Shaping a nanobody against a SPOR domain-containing protein

The chemical problem at this site is how to cover greasy side chains without stranding the polar groups among them. The target, a SPOR domain-containing protein from Micrococcaceae, presents tryptophans and aliphatic residues alongside acidic side chains and exposed backbone, and a binder that displaces water there has to offer something in return. All the structures and binding outcomes here are computed, not measured.

The target sequence, which may be one domain of the protein: MKAYSTQTERAYDSWEDLVAEEANGYGVVVMMQAESLKSGRPQTYSRLIGPFDDQKKARNKAAAVRRAWKRAKDRDPRIKLLGVSVEPIWPDLRFGTRD

The starting nanobody, numbered sequentially rather than by an antibody scheme: DVQLVESGGGLVQPGGSLRLSCAASESISIIITMAWYRQGPGEQRELVAVIPSGGMTIYADSVKGRFTISRDNAKNMVYLLMSNLRPEDTAVYYCNRFLGFPWGQGTQVTVSS

This is the structural model for those sequences.
């Protein structure tokens, strides 16, 4: 027994089994920062790409996003990439949450 | 990329407690699942605790009931409270996103009499 979910009170033989049972696939979260045109202050925002039914597909998409970012000639130089993350898509318990 | 810096490790006697801290350089979206990993001498890095969103936590069976993961999104912090520490908890502890990117330098925890 290798992983325990406090939410469902269930134990799993692996973390992968837990994710397979409790999450709805995977997504790619692209985190960016840009200066607000109104305030001039940095503002962080994100976009979600997916869903993907397995982690490898999501990892491949994440790598493709990073490569496209590096190659983009016309991207606004005021926008910074903070990161690209593969995330399980957890069912929710996140209703009403702002990012 | 967002930088993650671990701190709070040290030498502690068996049965002792430590709180590890993980500081993120930028605001991290709440939908990002955060985790603590550890790597003992000669071992592969393993997941210890995972915090998907505010109320849910997931633990390796070996630390269930002894370790508590938490996060403070307003401060860009993730914590691991370790209680009743055992010699087998000796490892370098790393904070990261659940699916493993990027890695910081880690913080050493040594549990020894």
């Amino acid at each position: 027994m290798k992983a325990y979910s406090t939410q469902t009170e269930r134990a799993y033989d692996s973390w992968e089994d837990l994710v397979a049972e409790e999450a709805n696939g995977y997504g790619v979260v692209v985190m960016m920062q840009a200066e607000s045109l109104k305030s001039g202050r940095p503002q962080t925002y994100s976009r979600l790409i997916g869903p993907f039914d397995d982690q490898k597909k999501a990892r491949n998409k994440a790598a493709a996003v990073r490569r496209a970012w590096k190659r983009a000639k016309d991207r606004d130089p005021r926008i910074k990439l903070l990161g690209v993350s593969v995330e399980p898509i957890w069912p929710d318990l996140r209703f009403g949450t702002r990012d | 990329d967002v930088q993650l810096v671990e701190s709070g490790g040290g030498l502690v006697q068996p049965g002792g407690s430590l709180r590890l801290s993980c500081a993120a350089s930028e605001s991290i979206s709440i939908i990002i699942t955060m985790a603590w990993y550890r790597q003992g001498p000669g071992e592969q890095r393993e997941l210890v605790a995972v915090i998907p969103s505010g109320g849910m936590t997931i633990y390796a069976d070996s630390v269930k009931g002894r370790f508590t993961i938490s996060r403070d999104n307003a401060k860009n912090m993730v914590y691991l409270l370790m209680s009743n520490l055992r010699p087998e908890d000796t490892a370098v502890y790393y904070c990261n996103r659940f699916l493993g990117f990027p890695w910081g330098q880690g913080t050493q925890v040594t549990v020894s009499s």

In the starting model, the nanobody's CDR2 lies against target W15, in a helix, and W90, in a loop. Binder T57, Y59 and D61 pair their backbone with target T6, Y4 and K2. CDR1 meets the target's strands around V29, M31 and E87, while CDR3 reaches V19, S85 and P88. Each mutant is built on the running best and compared with it.

With V50L in CDR2, the binder's hold on the target is predicted to stay about the same. Valine rests against target W15, and leucine does likewise. The extra carbon finds no new partner, which suggests that either aliphatic side chain serves this ring adequately. Valine stays.

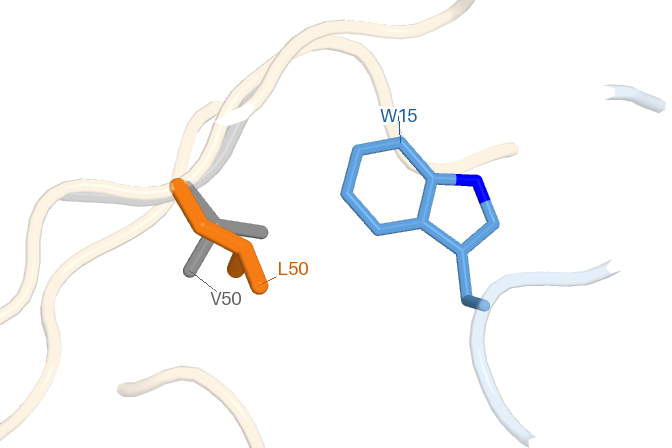
V50L beside target W15, with the old side chain in gray, the new one in orange and the target in blue. Throughout, dashed lines are the polar contacts of just the one model drawn; the description keeps to bonds found in a majority of the models.

G55D, also in CDR2, gives a binder predicted to be on par with the running best. Glycine has no steady contact with the target, and aspartate only grazes target L93. A carboxylate at the margin can probably remain in water, costing little and earning little, so the substitution is left behind.

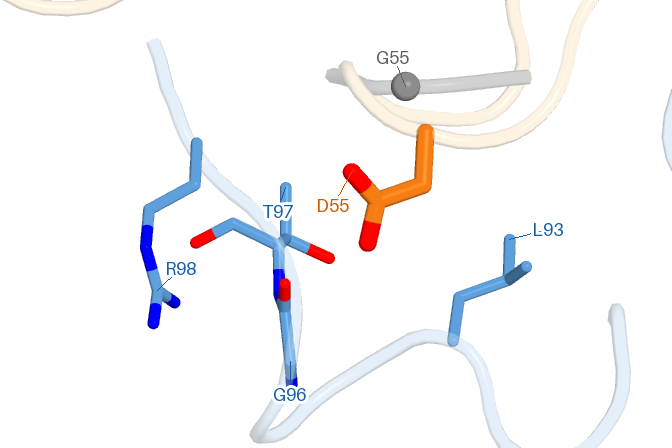
G55D with target L93, G96, T97 and R98.

The bottom line on R97H, in CDR3, is poorer predicted binding. Arginine packs against target S85 but also lies near target R66, where like charges ought to repel. Histidine is shorter and mostly neutral, yet the mutant cannot be placed reliably on the target. Arginine's reach or charge may be worth more than the repulsion costs, and it is retained.

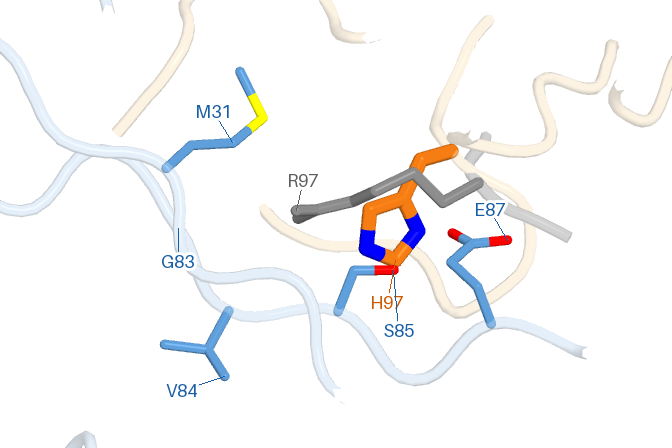
R97H with target M31, S85 and E87.

When I58G is introduced in CDR2, the predicted hold loosens greatly. Isoleucine sits against target W15, L18 and W90, a distinctly hydrophobic cluster, whereas the glycine mutant has no dependable bound structure. Losing the whole side chain plausibly leaves that surface uncovered and frees the backbone next to the residues that pair with the target. The running best is unchanged.

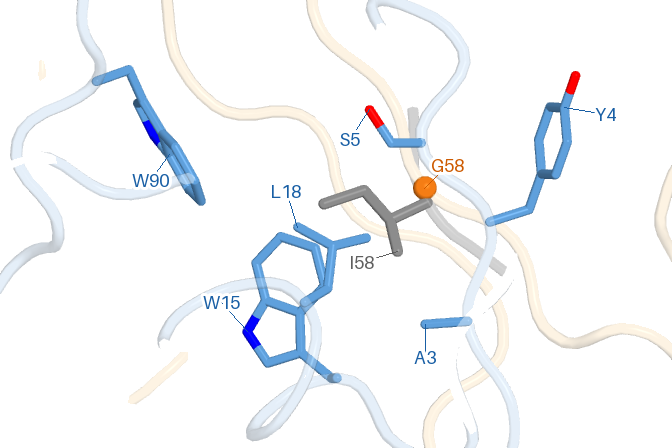
I58G with target W15, L18, W90 and the strand from A3 to S5.

I58T is expected to bind far more weakly than the running best. Threonine keeps isoleucine's branching at the beta carbon, but it is shorter and brings a hydroxyl to the spot facing target W15, L18 and W90. Again no convincing arrangement emerges. A polar group without a partner would be costly there, though that is an inference, and isoleucine stays.

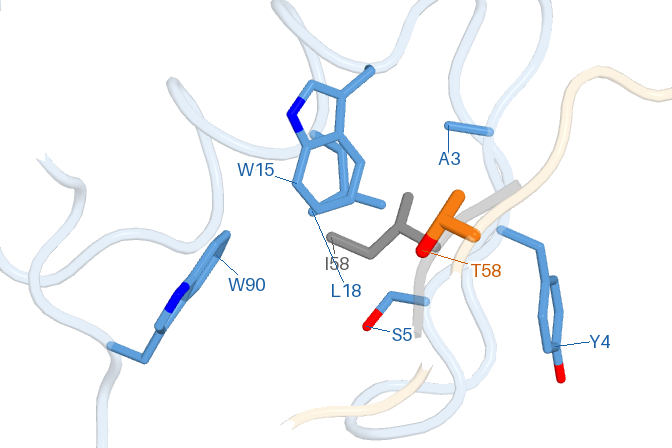
I58T with target W15, L18, W90 and the strand from A3 to S5.

For R97Q, the upshot is much poorer predicted binding. Glutamine removes the charge near target R66 and keeps some of the length that lets arginine lie on target S85, but the model of the complex becomes unreliable. Both histidine and glutamine therefore fare worse than arginine. Its modest contacts do not explain why it matters so much, but it is kept.

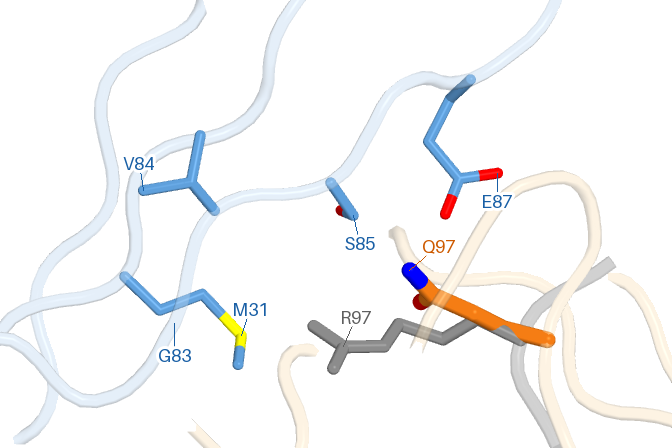
R97Q with target M31, S85 and E87.

With I58A in place, the binder's hold is predicted to tighten. Alanine keeps the contact with target W15 and gives up isoleucine's contacts with L18 and W90, so the packing alone does not account for the gain. One reading fits every variant here: a methyl group supplies nonpolar contact without isoleucine's crowding, threonine's hydroxyl or glycine's floppiness. This mutant becomes the running best.

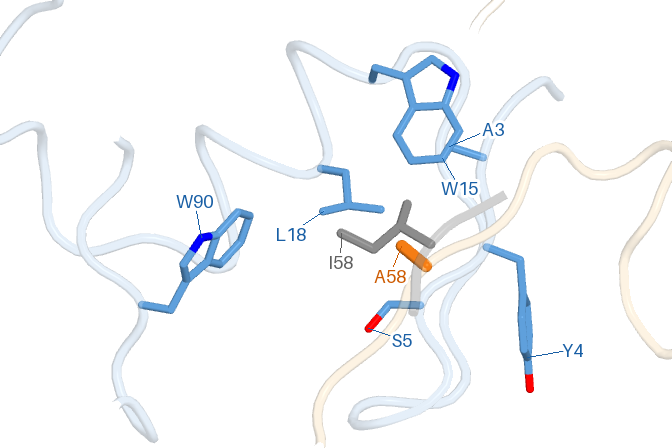
I58A with target W15, L18, W90 and the strand from A3 to S5.

E26Y, in CDR1, is modelled as roughly level with the running best. Glutamate hydrogen-bonds to target Q33, while tyrosine instead lays its ring against target M31 and L82. Meanwhile binder S29 and I32 lose contact with M31, and binder R97 leaves target S85. The new packing seems to be offset by what is surrendered, and glutamate remains.

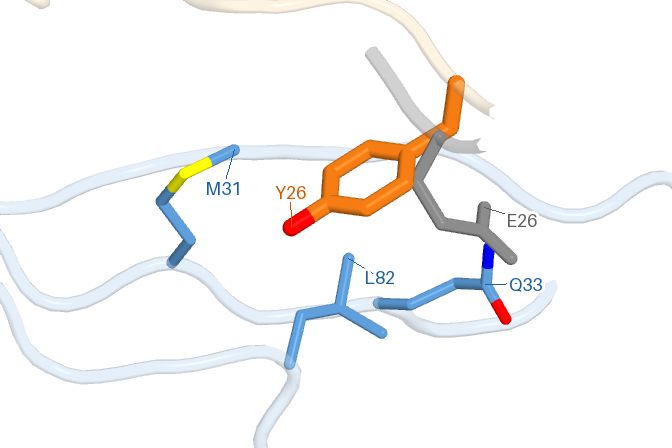
E26Y with target M31, Q33 and L82.

The verdict on P52A, in CDR2, is improved predicted binding. Both proline and alanine touch target W90, and the new contacts appear elsewhere, with binder L99 in CDR3 settling against target Q55 and P88. Releasing proline's backbone constraint may let the nanobody seat itself a little differently while a methyl still meets the tryptophan. P52A is carried forward alongside I58A.

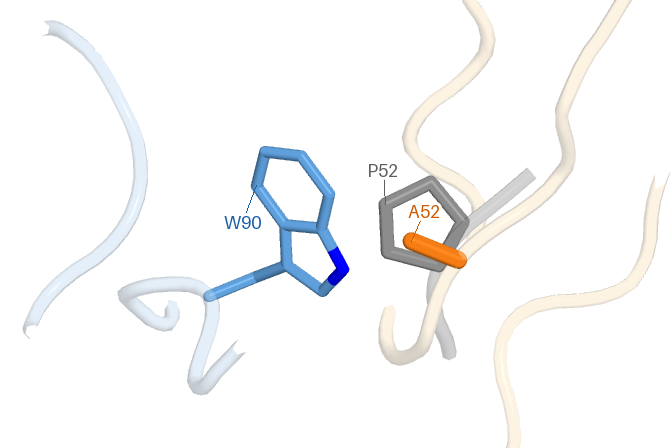
P52A beside target W90.

With E26N, the predicted hold is essentially unchanged. In the running best, glutamate hydrogen-bonds to target Q33 and leans on L82, and the shorter, neutral asparagine keeps only the L82 contact. Together with the tyrosine result, this suggests that neither the charge nor that hydrogen bond is essential. The substitution is not adopted.

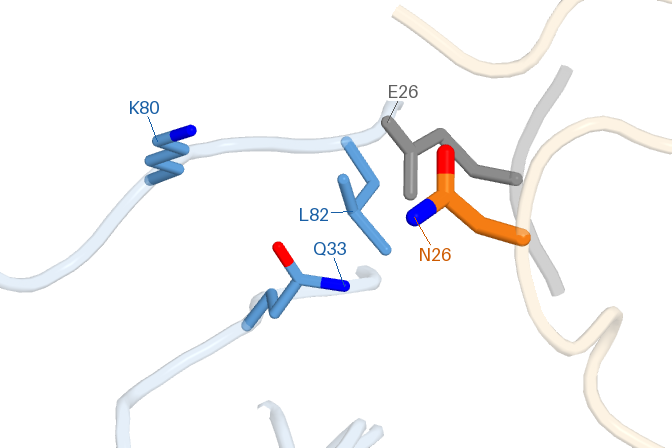
E26N with target Q33, K80 and L82.

T33S, in CDR1, is expected to bind about as well as the running best. Threonine hydrogen-bonds to target W90 and, through the backbone, to target E87. Serine preserves both and adds a further hydrogen bond to E87, while binder S27 slips off target T44. The shared hydroxyl is probably the useful feature and the methyl dispensable. Threonine stays.

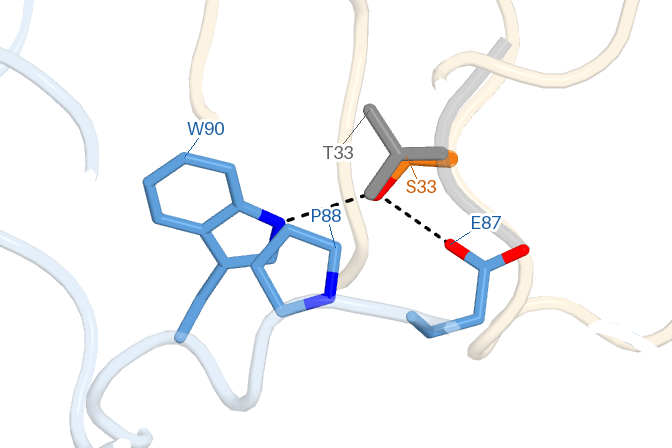
T33S with target E87, P88 and W90.

Taken together, A52Y and S53F in CDR2 give poorer predicted binding. Tyrosine contacts target W90 as alanine does, but phenylalanine finds no steady partner where serine had brushed that ring. In CDR1, binder S27 loses target T44, and binder S29 loses its hydrogen bond to target S46. The added bulk may shift the nanobody, although neither substitution can be blamed individually. Both are dropped.

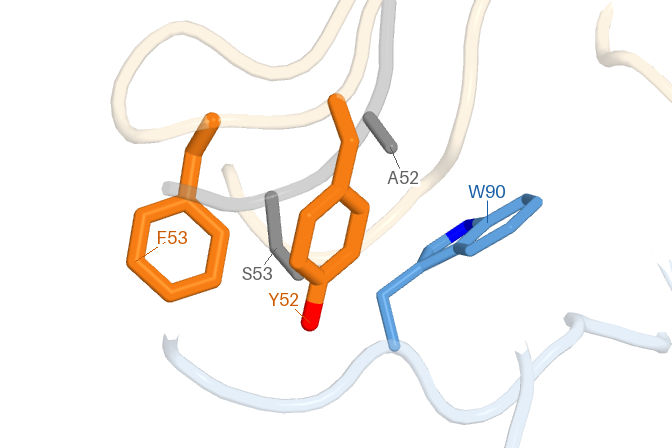
A52Y and S53F beside target W90.

With V50M and M56R both present in CDR2, the hold is predicted to tighten. Valine at 50 touches only target W15, whereas the longer, flexible methionine spans W15 and W90. Arginine at 56 keeps the old methionine's contacts with target Q7 and W90, extends to P91 and forms a salt bridge with E22. It suits a spot that calls for a hydrocarbon stem and a charged tip. Binder L99 loses target Q55, but the pair comes out ahead and joins the running best, with no way to divide the credit.

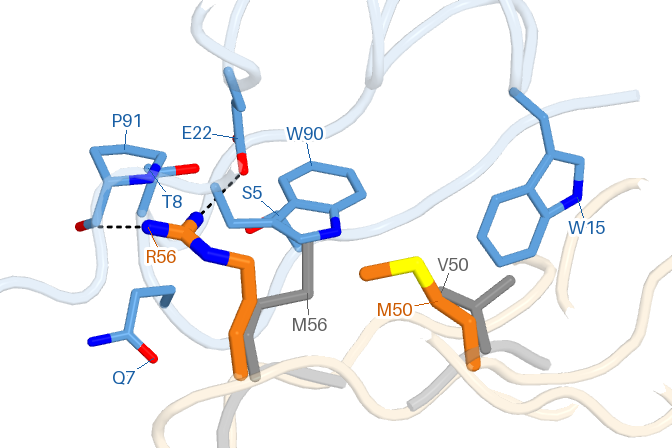
V50M and M56R with target Q7, W15, E22, W90 and P91.

R56K is predicted to be on a par with the running best. Lysine keeps the salt bridge to target E22 and the packing on W90, exchanging arginine's packing on Q7 and P91 for a hydrogen bond to S5. Binder G55 and T57 gain backbone hydrogen bonds to target Q7, while binder Y59 stops packing against target T6. Either long, positive side chain apparently fits, and arginine is kept.

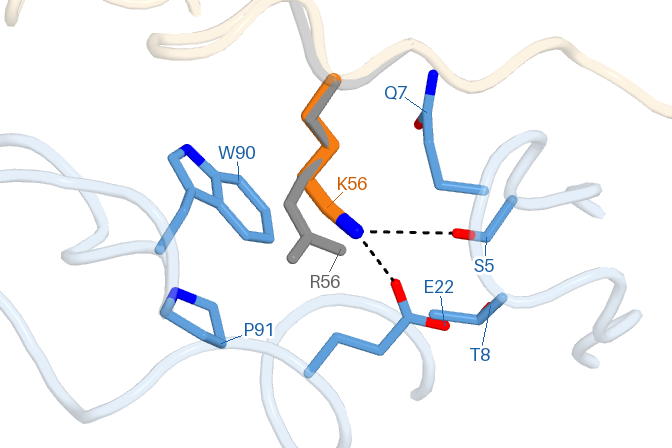
R56K with target S5, Q7, E22, W90 and P91.

F98G, in CDR3, comes down to weaker predicted binding. The phenylalanine ring covers target V19 and P88, and glycine makes no lasting contact. The simplest explanation is that this nonpolar patch loses its cover, perhaps with some loosening of the loop as well. Phenylalanine stays.

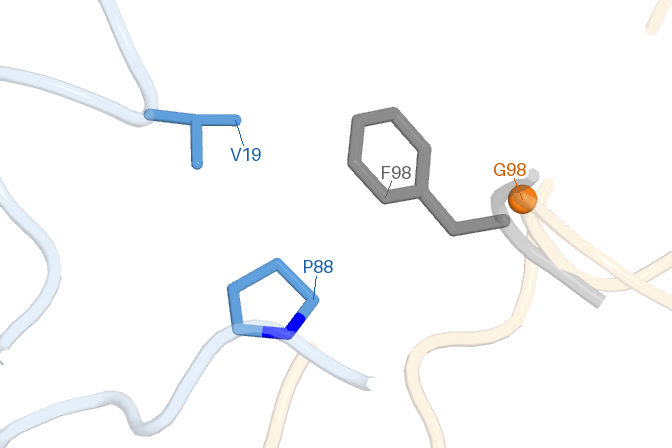
F98G with target V19 and P88.

With I32V in CDR1, the binder's hold is expected to remain much as it is. Isoleucine lies across target V29, M31 and E87, while valine, one carbon shorter, reaches only E87. The lost contacts seem to contribute little, and the running best keeps isoleucine.

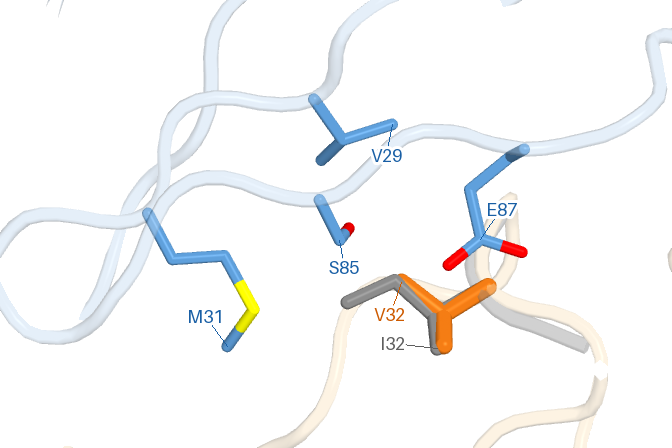
I32V with target V29, M31, S85 and E87.

The best design overall carries V50M, P52A, M56R and I58A, all in CDR2. Its interface is modelled with confidence, and it is predicted to bind far better than the starting nanobody.

Its sequence: DVQLVESGGGLVQPGGSLRLSCAASESISIIITMAWYRQGPGEQRELVAMIASGGRTAYADSVKGRFTISRDNAKNMVYLLMSNLRPEDTAVYYCNRFLGFPWGQGTQVTVSS

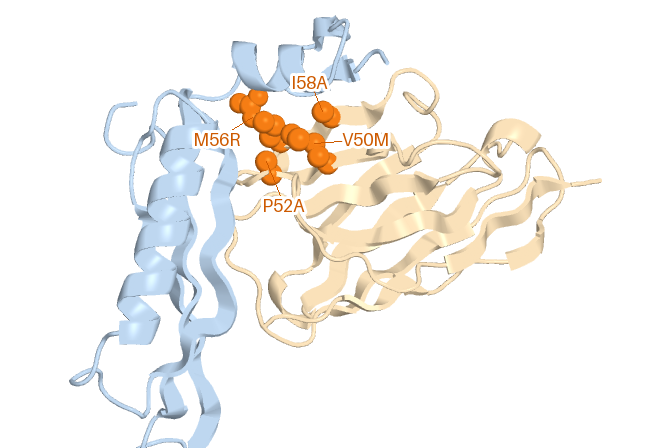
The final complex, with the target in pale blue, the binder in pale orange and the side chains that differ from the start as orange spheres.

What the predictions favor is a close, nonpolar fit around target W15 and W90. That means alanine at binder positions 58 and 52 and an aliphatic side chain at 50, where methionine reaches both rings. At 56 they favor a long, positive side chain that can pass W90 and meet target E22, though its benefit is seen only in company with M50. In CDR3 they favor keeping F98 over target V19 and P88, and R97 by target S85. The backbone pairing of binder T57, Y59 and D61 with the target's N-terminal segment persists from start to finish and looks worth preserving, although those residues are never varied.

Binder positions 26, 32 and 55 tolerate the substitutions tried, and 33 accepts either small hydroxyl side chain beside target E87 and W90. The changes the predictions argue against are glycine or threonine at 58, histidine or glutamine at 97, glycine at 98, and aromatic rings at 52 and 53 together.